# Editing a minibinder against deoxycytidine triphosphate deaminase

An arginine projecting from a helix is the most distinctive residue of this site on deoxycytidine triphosphate deaminase. A serine and a glutamate sit beside it, and a patch of leucines and a tryptophan lies nearby. The starting design was a 69-residue minibinder, and a script chose the edits, applying each set to the current lead. All structures and binding outcomes here are computer predictions, and none was measured.

Target sequence: MIPGAVLERSAIRELLLATPPLVEGWIDLSAQLQPHGFDLTLRDVASFAGPGRVGPGREREVAPTRPLPFEEDGGLTLAPGAYLLTFNEVVRLPLDLMALAWPRSTLLRCGVSVHNAVWDAGYHGRSQALLVVHNPAGFRVVRNAPLVQMVFLRLGRPVAQGYAGRYQGENLTPAGP

Starting binder: MSRLFRILYEILAELSDDPEQFKRLIEKFERGEISLDQFADFIMEFFGLKDKEEVLKFLRKVIEEAKKQ

A model of the two together, with the target as the first chain:
């Protein structure tokens, strides 16, 4: 029997117990650890406040964002449009794992999509994703709600050098004064 | 072998889906590598429990019993 590349619950749990852990900062481990994935939860929402730019080579300008505060009850009603999410969880991938994520089905059934880049082996950060509200009636999110399920894939061989791109170490610094 | 380990392992390990992994969880907690709060999270996940306050009450009781002997 050739082992599958996708990590199941017990394999993920083993890595959660490792030092450093695969994922930390969860809200509810029992609810978030799935048979073959791990749910990421909502920490922050921001609107886009200006354009970005991508040119040939390494030239790029990331679009500025403006934080959207949650209401006192922890909710936030979103008009149709695009938003930047920051998840609660910090993810640290070893050199033999990559990851992908998909939105939970409830979002899709509400006319909402979530889009993310691939997580490269060796990535360490508090990840972000794009949320798009397509539903003309809007959508309400609540702080700490699970939004996507992350799936971990074992590489055939570990990479020699882990992710060293622009977003390595992103969002790990606590908010300043 | 600590008394806390014997109590938790002998009662609970055979009920878990991975007794060896559960053993490593207890050892990590005893070494102080995870907090009581984190330990409770893992206990809940291992056994499909829903009430964290009840799990914490149980764990505090077991820890206190382990200290008395």
């Amino acid at each position: 029997m050739i082992p599958g590349a996708v990590l199941e619950r017990s394999a993920i749990r083993e890595l959660l117990l490792a030092t450093p852990p695969l994922v930390e900062g969860w809200i509810d481990l029992s609810a978030q650890l799935q048979p073959h994935g791990f749910d990421l939860t909502l920490r922050d929402v921001a609107s886009f406040a200006g354009p970005g730019r991508v040119g040939p080579g390494r030239e790029r300008e990331v679009a500025p964002t403006r934080p959207l505060p949650f209401e006192e009850d922890g909710g936030l009603t979103l008009a149709p449009g695009a938003y930047l999410l920051t998840f609660n969880e910090v993810v640290r991938l070893p050199l033999d794992l990559m990851a992908l994520a998909w939105p939970r089905s409830t979002l899709l059934r509400c006319g909402v999509s979530v889009h993310n880049a691939v997580w490269d082996a060796g990535y360490h950060g508090r990840s972000q994703a794009l949320l798009v509200v397509h539903n003309p009636a809007g959508f309400r999110v609540v702080r700490n709600a699970p939004l996507v399920q992350m799936v971990f894939l074992r590489l055939g061989r570990p990479v020699a050098q882990g992710y060293a791109g622009r977003y390595q170490g992103e969002n790990l610094t606590p908010a300043g004064p | 072998m600590s008394r806390l380990f014997r109590i938790l392992y002998e009662i609970l390990a055979e009920l878990s889906d991975d007794p060896e992994q559960f053993k490593r969880l207890i050892e990590k907690f005893e070494r102080g590598e995870i907090s009581l709060d984190q330990f409770a999270d893992f206990i809940m996940e291992f056994f499909g429990l829903k009430d964290k306050e009840e799990v914490l009450k149980f764990l505090r009781k077991v820890i206190e019993e382990a200290k008395k002997q």

In the starting model, the target's Arg13 formed salt bridges with the binder's Asp17 and Glu45, hydrogen-bonded to Gln21, and lay against Phe42 and Phe46. Phe42, on the binder's third helix, also reached the target's Leu16, Leu17, Trp26 and Leu29. From the second helix, Arg24 paired with the target's Glu14, and Lys28 met the target's Leu17 and Thr19.

## F46E

The F46E mutant was predicted to bind far worse than the starting design. Phe46, on the binder's third helix, had packed against the target's Arg13, and with glutamate there the complex could not be modelled reliably. A carboxylate might seem a natural partner for arginine, but Arg13 already had acidic partners. The position probably needed a nonpolar surface to cover the arginine's side chain.

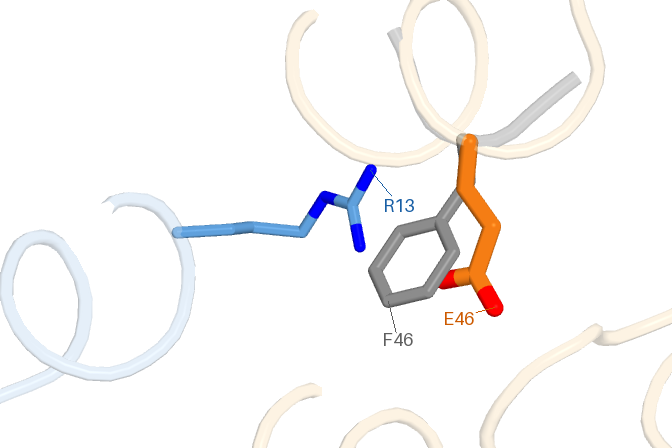
The F46E edit beside the target's Arg13, with the old side chain in gray, the new one in orange and target residues in blue. Throughout, dashed lines are the polar contacts of just the one model drawn; the text counts only contacts that most of the models share.

## E33L

E33L left predicted affinity essentially unchanged. Neither glutamate nor leucine at this binder loop position held a steady contact with the target, so the added hydrophobic surface apparently had nothing to bury against. Elsewhere, the binder's Asp17 gained a salt bridge to the target's Arg9, and Gln21 packed against the target's Glu14, without evident benefit. The edit was not kept.

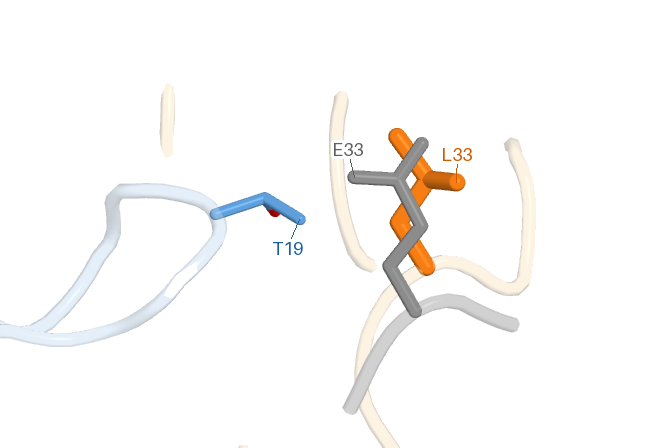
The E33L edit, shown with the target's Thr19.

## Q21D

With Q21D, predicted affinity fell sharply. Gln21, on the binder's second helix, had hydrogen-bonded to the target's Arg13, Glu14 and Ser10 backbone while resting against Arg13. The mutant had no dependable bound arrangement. Aspartate is shorter and cannot donate hydrogen bonds as an amide does, so it probably failed to sustain this network, and its charge may have repelled Glu14.

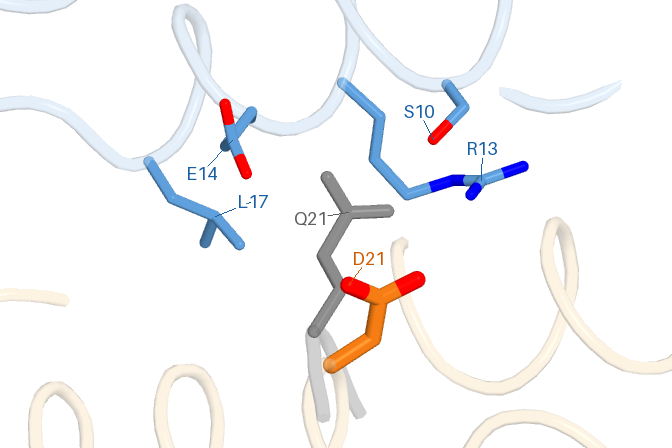
The Q21D edit among the target's Ser10, Arg13, Glu14 and Leu17.

## E45Y

The predicted effect of E45Y was strongly negative. Glu45, on the binder's third helix, had made salt bridges to the target's Arg9 and Arg13 and packed against Leu29, Ser30 and Leu33. The tyrosine mutant could not be placed on the target with confidence. Lost charge pairing, a ring too bulky for the space, or both could account for this. The starting design remained the current lead.

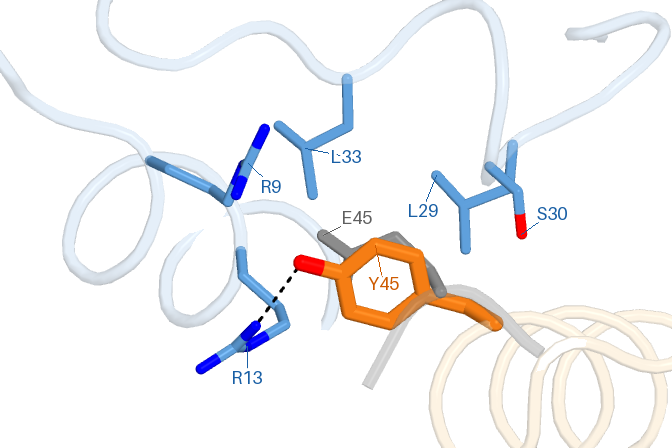
The E45Y edit with the target's Arg9, Arg13, Leu29, Ser30 and Leu33.

## D41Q

The D41Q mutant was predicted to bind more tightly. Asp41, on the binder's third helix, had hydrogen-bonded to the target's Trp26 and packed against Leu29. Gln41 instead lay against Trp26 and hydrogen-bonded to the backbone of Ile27 and Leu29. A longer, neutral amide that can both donate and accept hydrogen bonds plausibly suited this stretch of backbone better.

The second helix also settled differently. Leu25 now packed on the target's Leu17, Lys28 bonded to the Ala18 backbone, and Gln21 traded a hydrogen bond with Glu14 for packing. The binder's Asp18 lost its bond to Ser10, and Glu45 lost contact with Ser30. This mutant became the current lead.

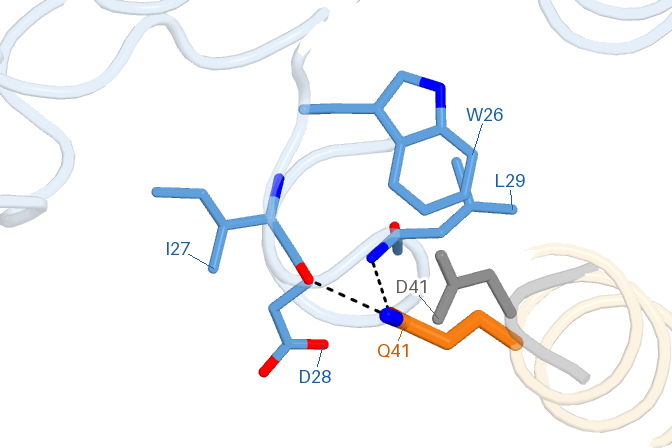
The D41Q edit beside the target's Trp26, Ile27, Asp28 and Leu29.

## Q21N+L25I

Q21N+L25I was predicted to bind much more weakly than the current lead. The binder's Gln21 had bonded to the target's Ser10 and Arg13 and packed on Glu14, while Leu25 had rested against the target's Leu17. No trustworthy complex emerged for the mutant.

Both edits look conservative, but asparagine shortens the amide's reach, and isoleucine branches closer to the backbone and favors helices less than leucine. Their effects could not be separated, although the result, like that of Q21D, was consistent with position 21 needing glutamine's length.

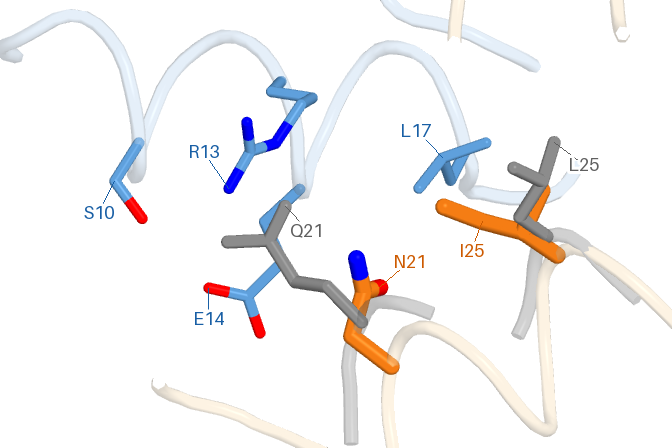
The Q21N+L25I mutant laid onto the earlier design's pose, with the target's Ser10, Arg13, Glu14 and Leu17.

## I43M

Predicted binding was about the same with I43M. Although position 43 lies on the binder's third helix among interface residues, neither isoleucine nor methionine kept in contact with the target. The binder's Glu45 gained some packing against the target's Arg13, but the current lead stayed as it was.

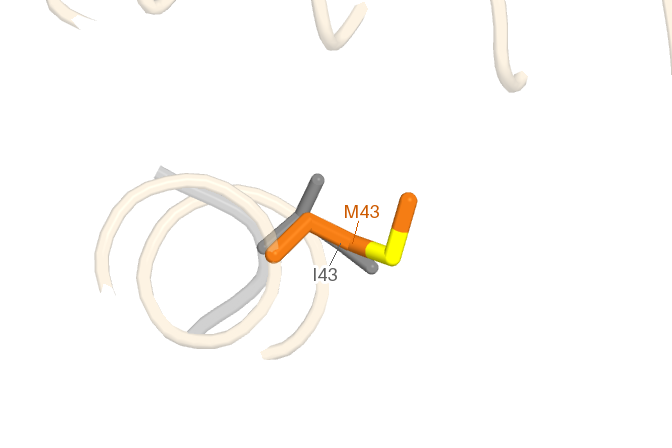
The I43M edit, with no target residue near enough to be drawn.

## S16V+K28L

Predicted affinity rose with S16V+K28L. Position 16, in a binder loop, made no steady target contact as either serine or valine. On the second helix, Lys28 had packed against the target's Leu17 and hydrogen-bonded to Thr19 and the Ala18 backbone, whereas Leu28 kept only the packing. The binder's Arg24 gave up its salt bridge to the target's Glu14 and bonded instead to Thr19 and the Leu17 backbone.

One reading is that leucine gave Leu17 a better nonpolar partner while Arg24 took over the polar role. Neither edit was tested alone, however, so an indirect contribution from Val16 remained possible. Both were carried forward with D41Q in the current lead.

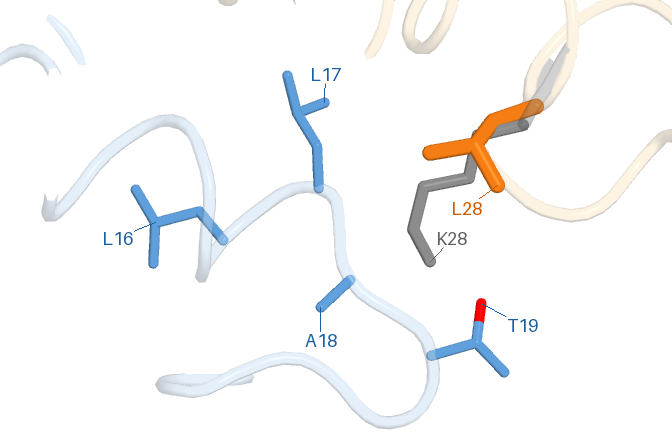
The K28L edit beside the target's Leu16, Leu17, Ala18 and Thr19.

## L28P

L28P had a large negative effect on predicted binding. Leu28 had covered the target's Leu17, and the proline mutant yielded no convincing bound structure. Proline lacks the backbone NH needed for helical hydrogen bonding, so besides removing leucine's reach, it probably distorted the helix that carries the binder's Gln21, Arg24 and Leu25.

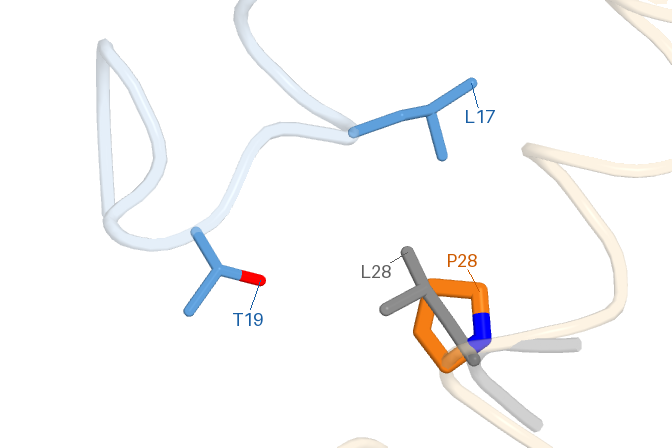
The L28P mutant laid onto the earlier design's pose, with the target's Leu17 and Thr19.

## E33K

E33K was neutral for predicted affinity. In the current lead, the binder's Glu33 only grazed the target's Thr19, and lysine made no lasting contact. Together with E33L, this charge reversal suggested that the loop position contributed little directly. It was not adopted.

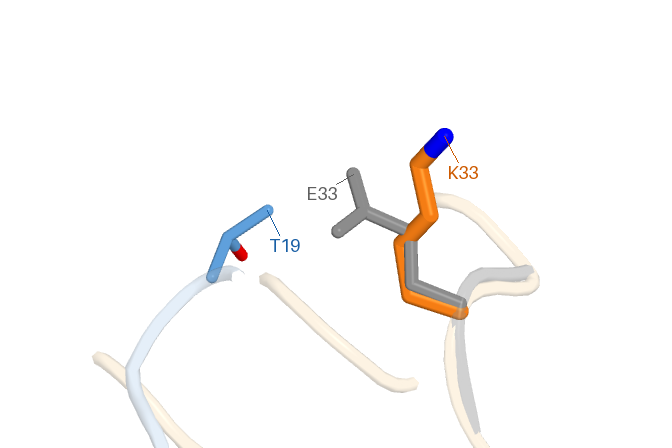
The E33K edit near the target's Thr19.

## D18E

The D18E mutant was predicted to bind about as well as the current lead. Asp18, in a binder loop, had only brushed the target's Ser10 and Arg13, and the longer glutamate reached far enough to hydrogen-bond to Ser10. Meanwhile, the binder's Gln21 lost a bond to the target's Glu14 backbone. The changes may have offset each other, or both may have mattered little. Asp18 was retained.

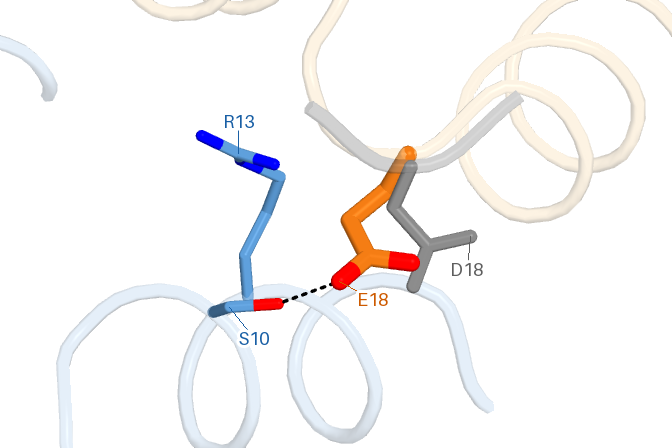
The D18E edit with the target's Ser10 and Arg13.

## E33K+F46M

For E33K+F46M, predicted affinity dropped steeply. Lys33 again lacked a steady contact, and where the binder's Phe46 had packed on the target's Arg13, Met46 made only glancing contact with Arg13 and Leu17. Gln21 also lost its bond to the target's Glu14 backbone. Since E33K alone had been neutral, poorer coverage of Arg13 in this combination was a plausible cause, though methionine was not tested by itself. Neither edit was kept.

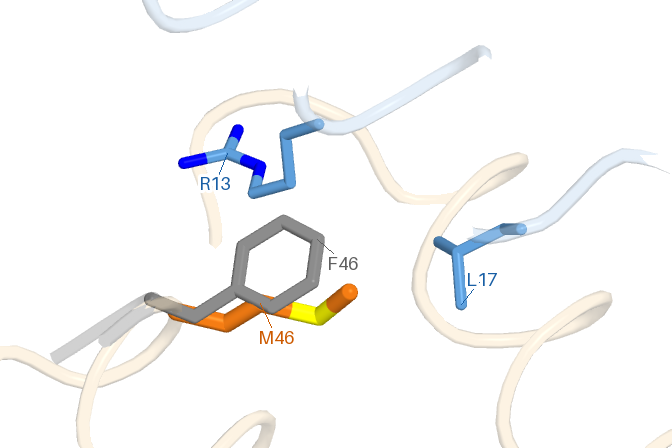
The F46M edit of the E33K+F46M mutant, with the target's Arg13 and Leu17.

## F46Q

The F46Q mutant was predicted to bind far more weakly. The binder's phenyl ring had lain against the target's Arg13, and with glutamine in its place the binding mode became uncertain. Glutamine carries no charge, so the similar outcomes with glutamate and glutamine pointed to the loss of nonpolar packing as the likely shared problem.

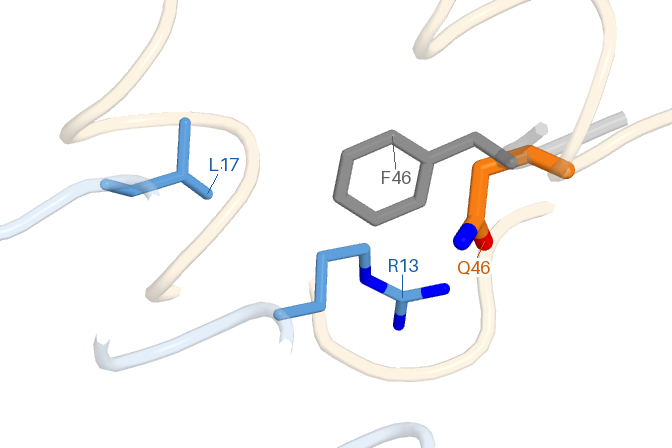
The F46Q mutant laid onto the earlier design's pose, with the target's Arg13 and Leu17.

## R3A+F46M

R3A+F46M made no appreciable difference to predicted binding. Position 3, on the binder's first helix, had no steady target contact before or after. This time Met46 did pack against the target's Arg13, although Gln21 again lost its bond to the Glu14 backbone.

Methionine could evidently stand in for phenylalanine in one setting. The contrast with E33K+F46M tracked how well it covered Arg13, but the contacts did not explain why that packing differed. The current lead kept Arg3 and Phe46.

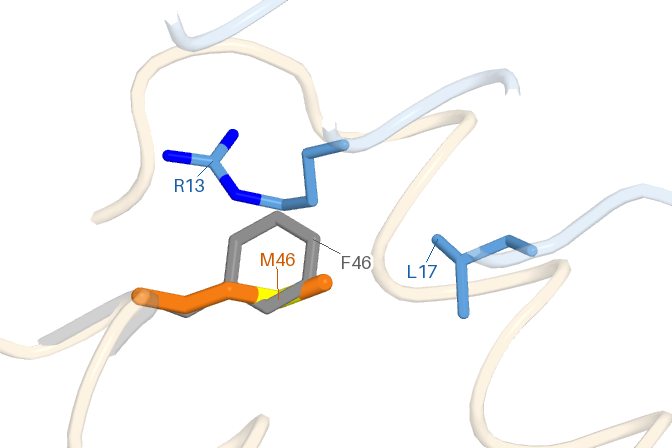
The F46M edit of the R3A+F46M mutant, with the target's Arg13 and Leu17.

## R31E

Predicted affinity held level with R31E. Position 31, on the binder's second helix, formed no persistent target contact with either charge, which probably explains the indifference. The edit was not carried forward.

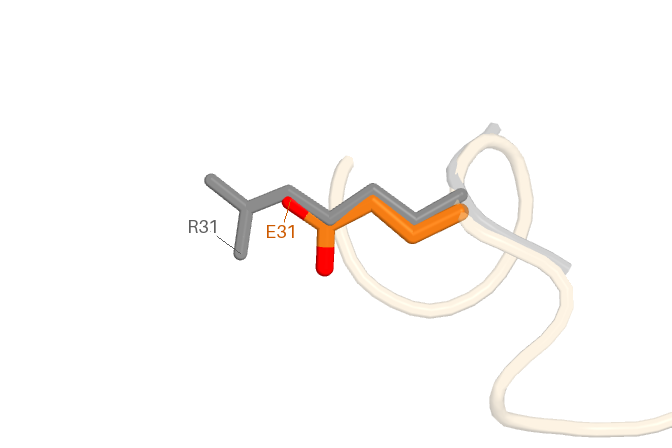
The R31E edit, with no target residue close enough to be drawn.

## The final design and what the target favors

The best design overall combined D41Q with S16V+K28L. It was predicted to bind far better than the starting design, and its interface was modelled with confidence.

Final binder: MSRLFRILYEILAELVDDPEQFKRLIELFERGEISLDQFAQFIMEFFGLKDKEEVLKFLRKVIEEAKKQ

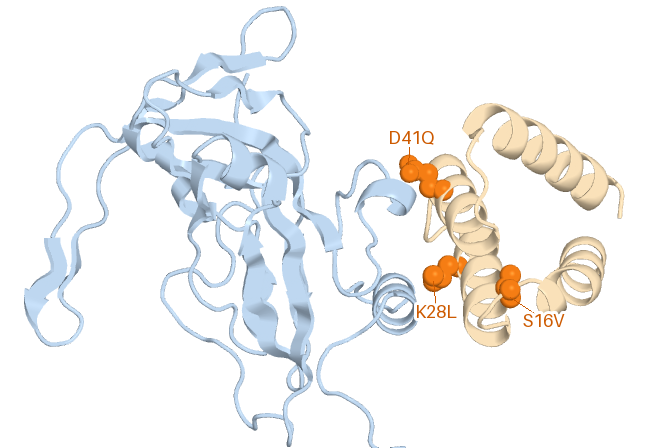
The whole final complex, with the target in pale blue, the binder in pale orange and the side chains that differ from the start as orange spheres.

The predictions favor a binder that surrounds the target's Arg13 with both charged and nonpolar partners. The binder's Asp17 and Glu45 supplied the salt bridges, and Phe42 and Phe46 supplied the packing, though Asp17 and Phe42 were never edited. Position 46 appears to need a large nonpolar side chain, with phenylalanine more dependable than methionine. At position 21, the predictions favor glutamine, whose long amide reached the target's Ser10, Arg13 and Glu14.

Beyond the arginine, they favor glutamine at binder position 41, lying against the target's Trp26 alongside Gln38 and bonding to the Ile27 and Leu29 backbone. The target's Leu17 was covered by the binder's Leu25, Leu28 and Phe42, with Arg24 bonding to its backbone and to Thr19. The support for Leu28 is shared with Val16.

The predictions argue against polar side chains at binder position 46, tyrosine in place of Glu45, shortening Gln21, and proline at position 28. Single edits at peripheral positions 18, 31, 33 and 43 offered no predicted gain.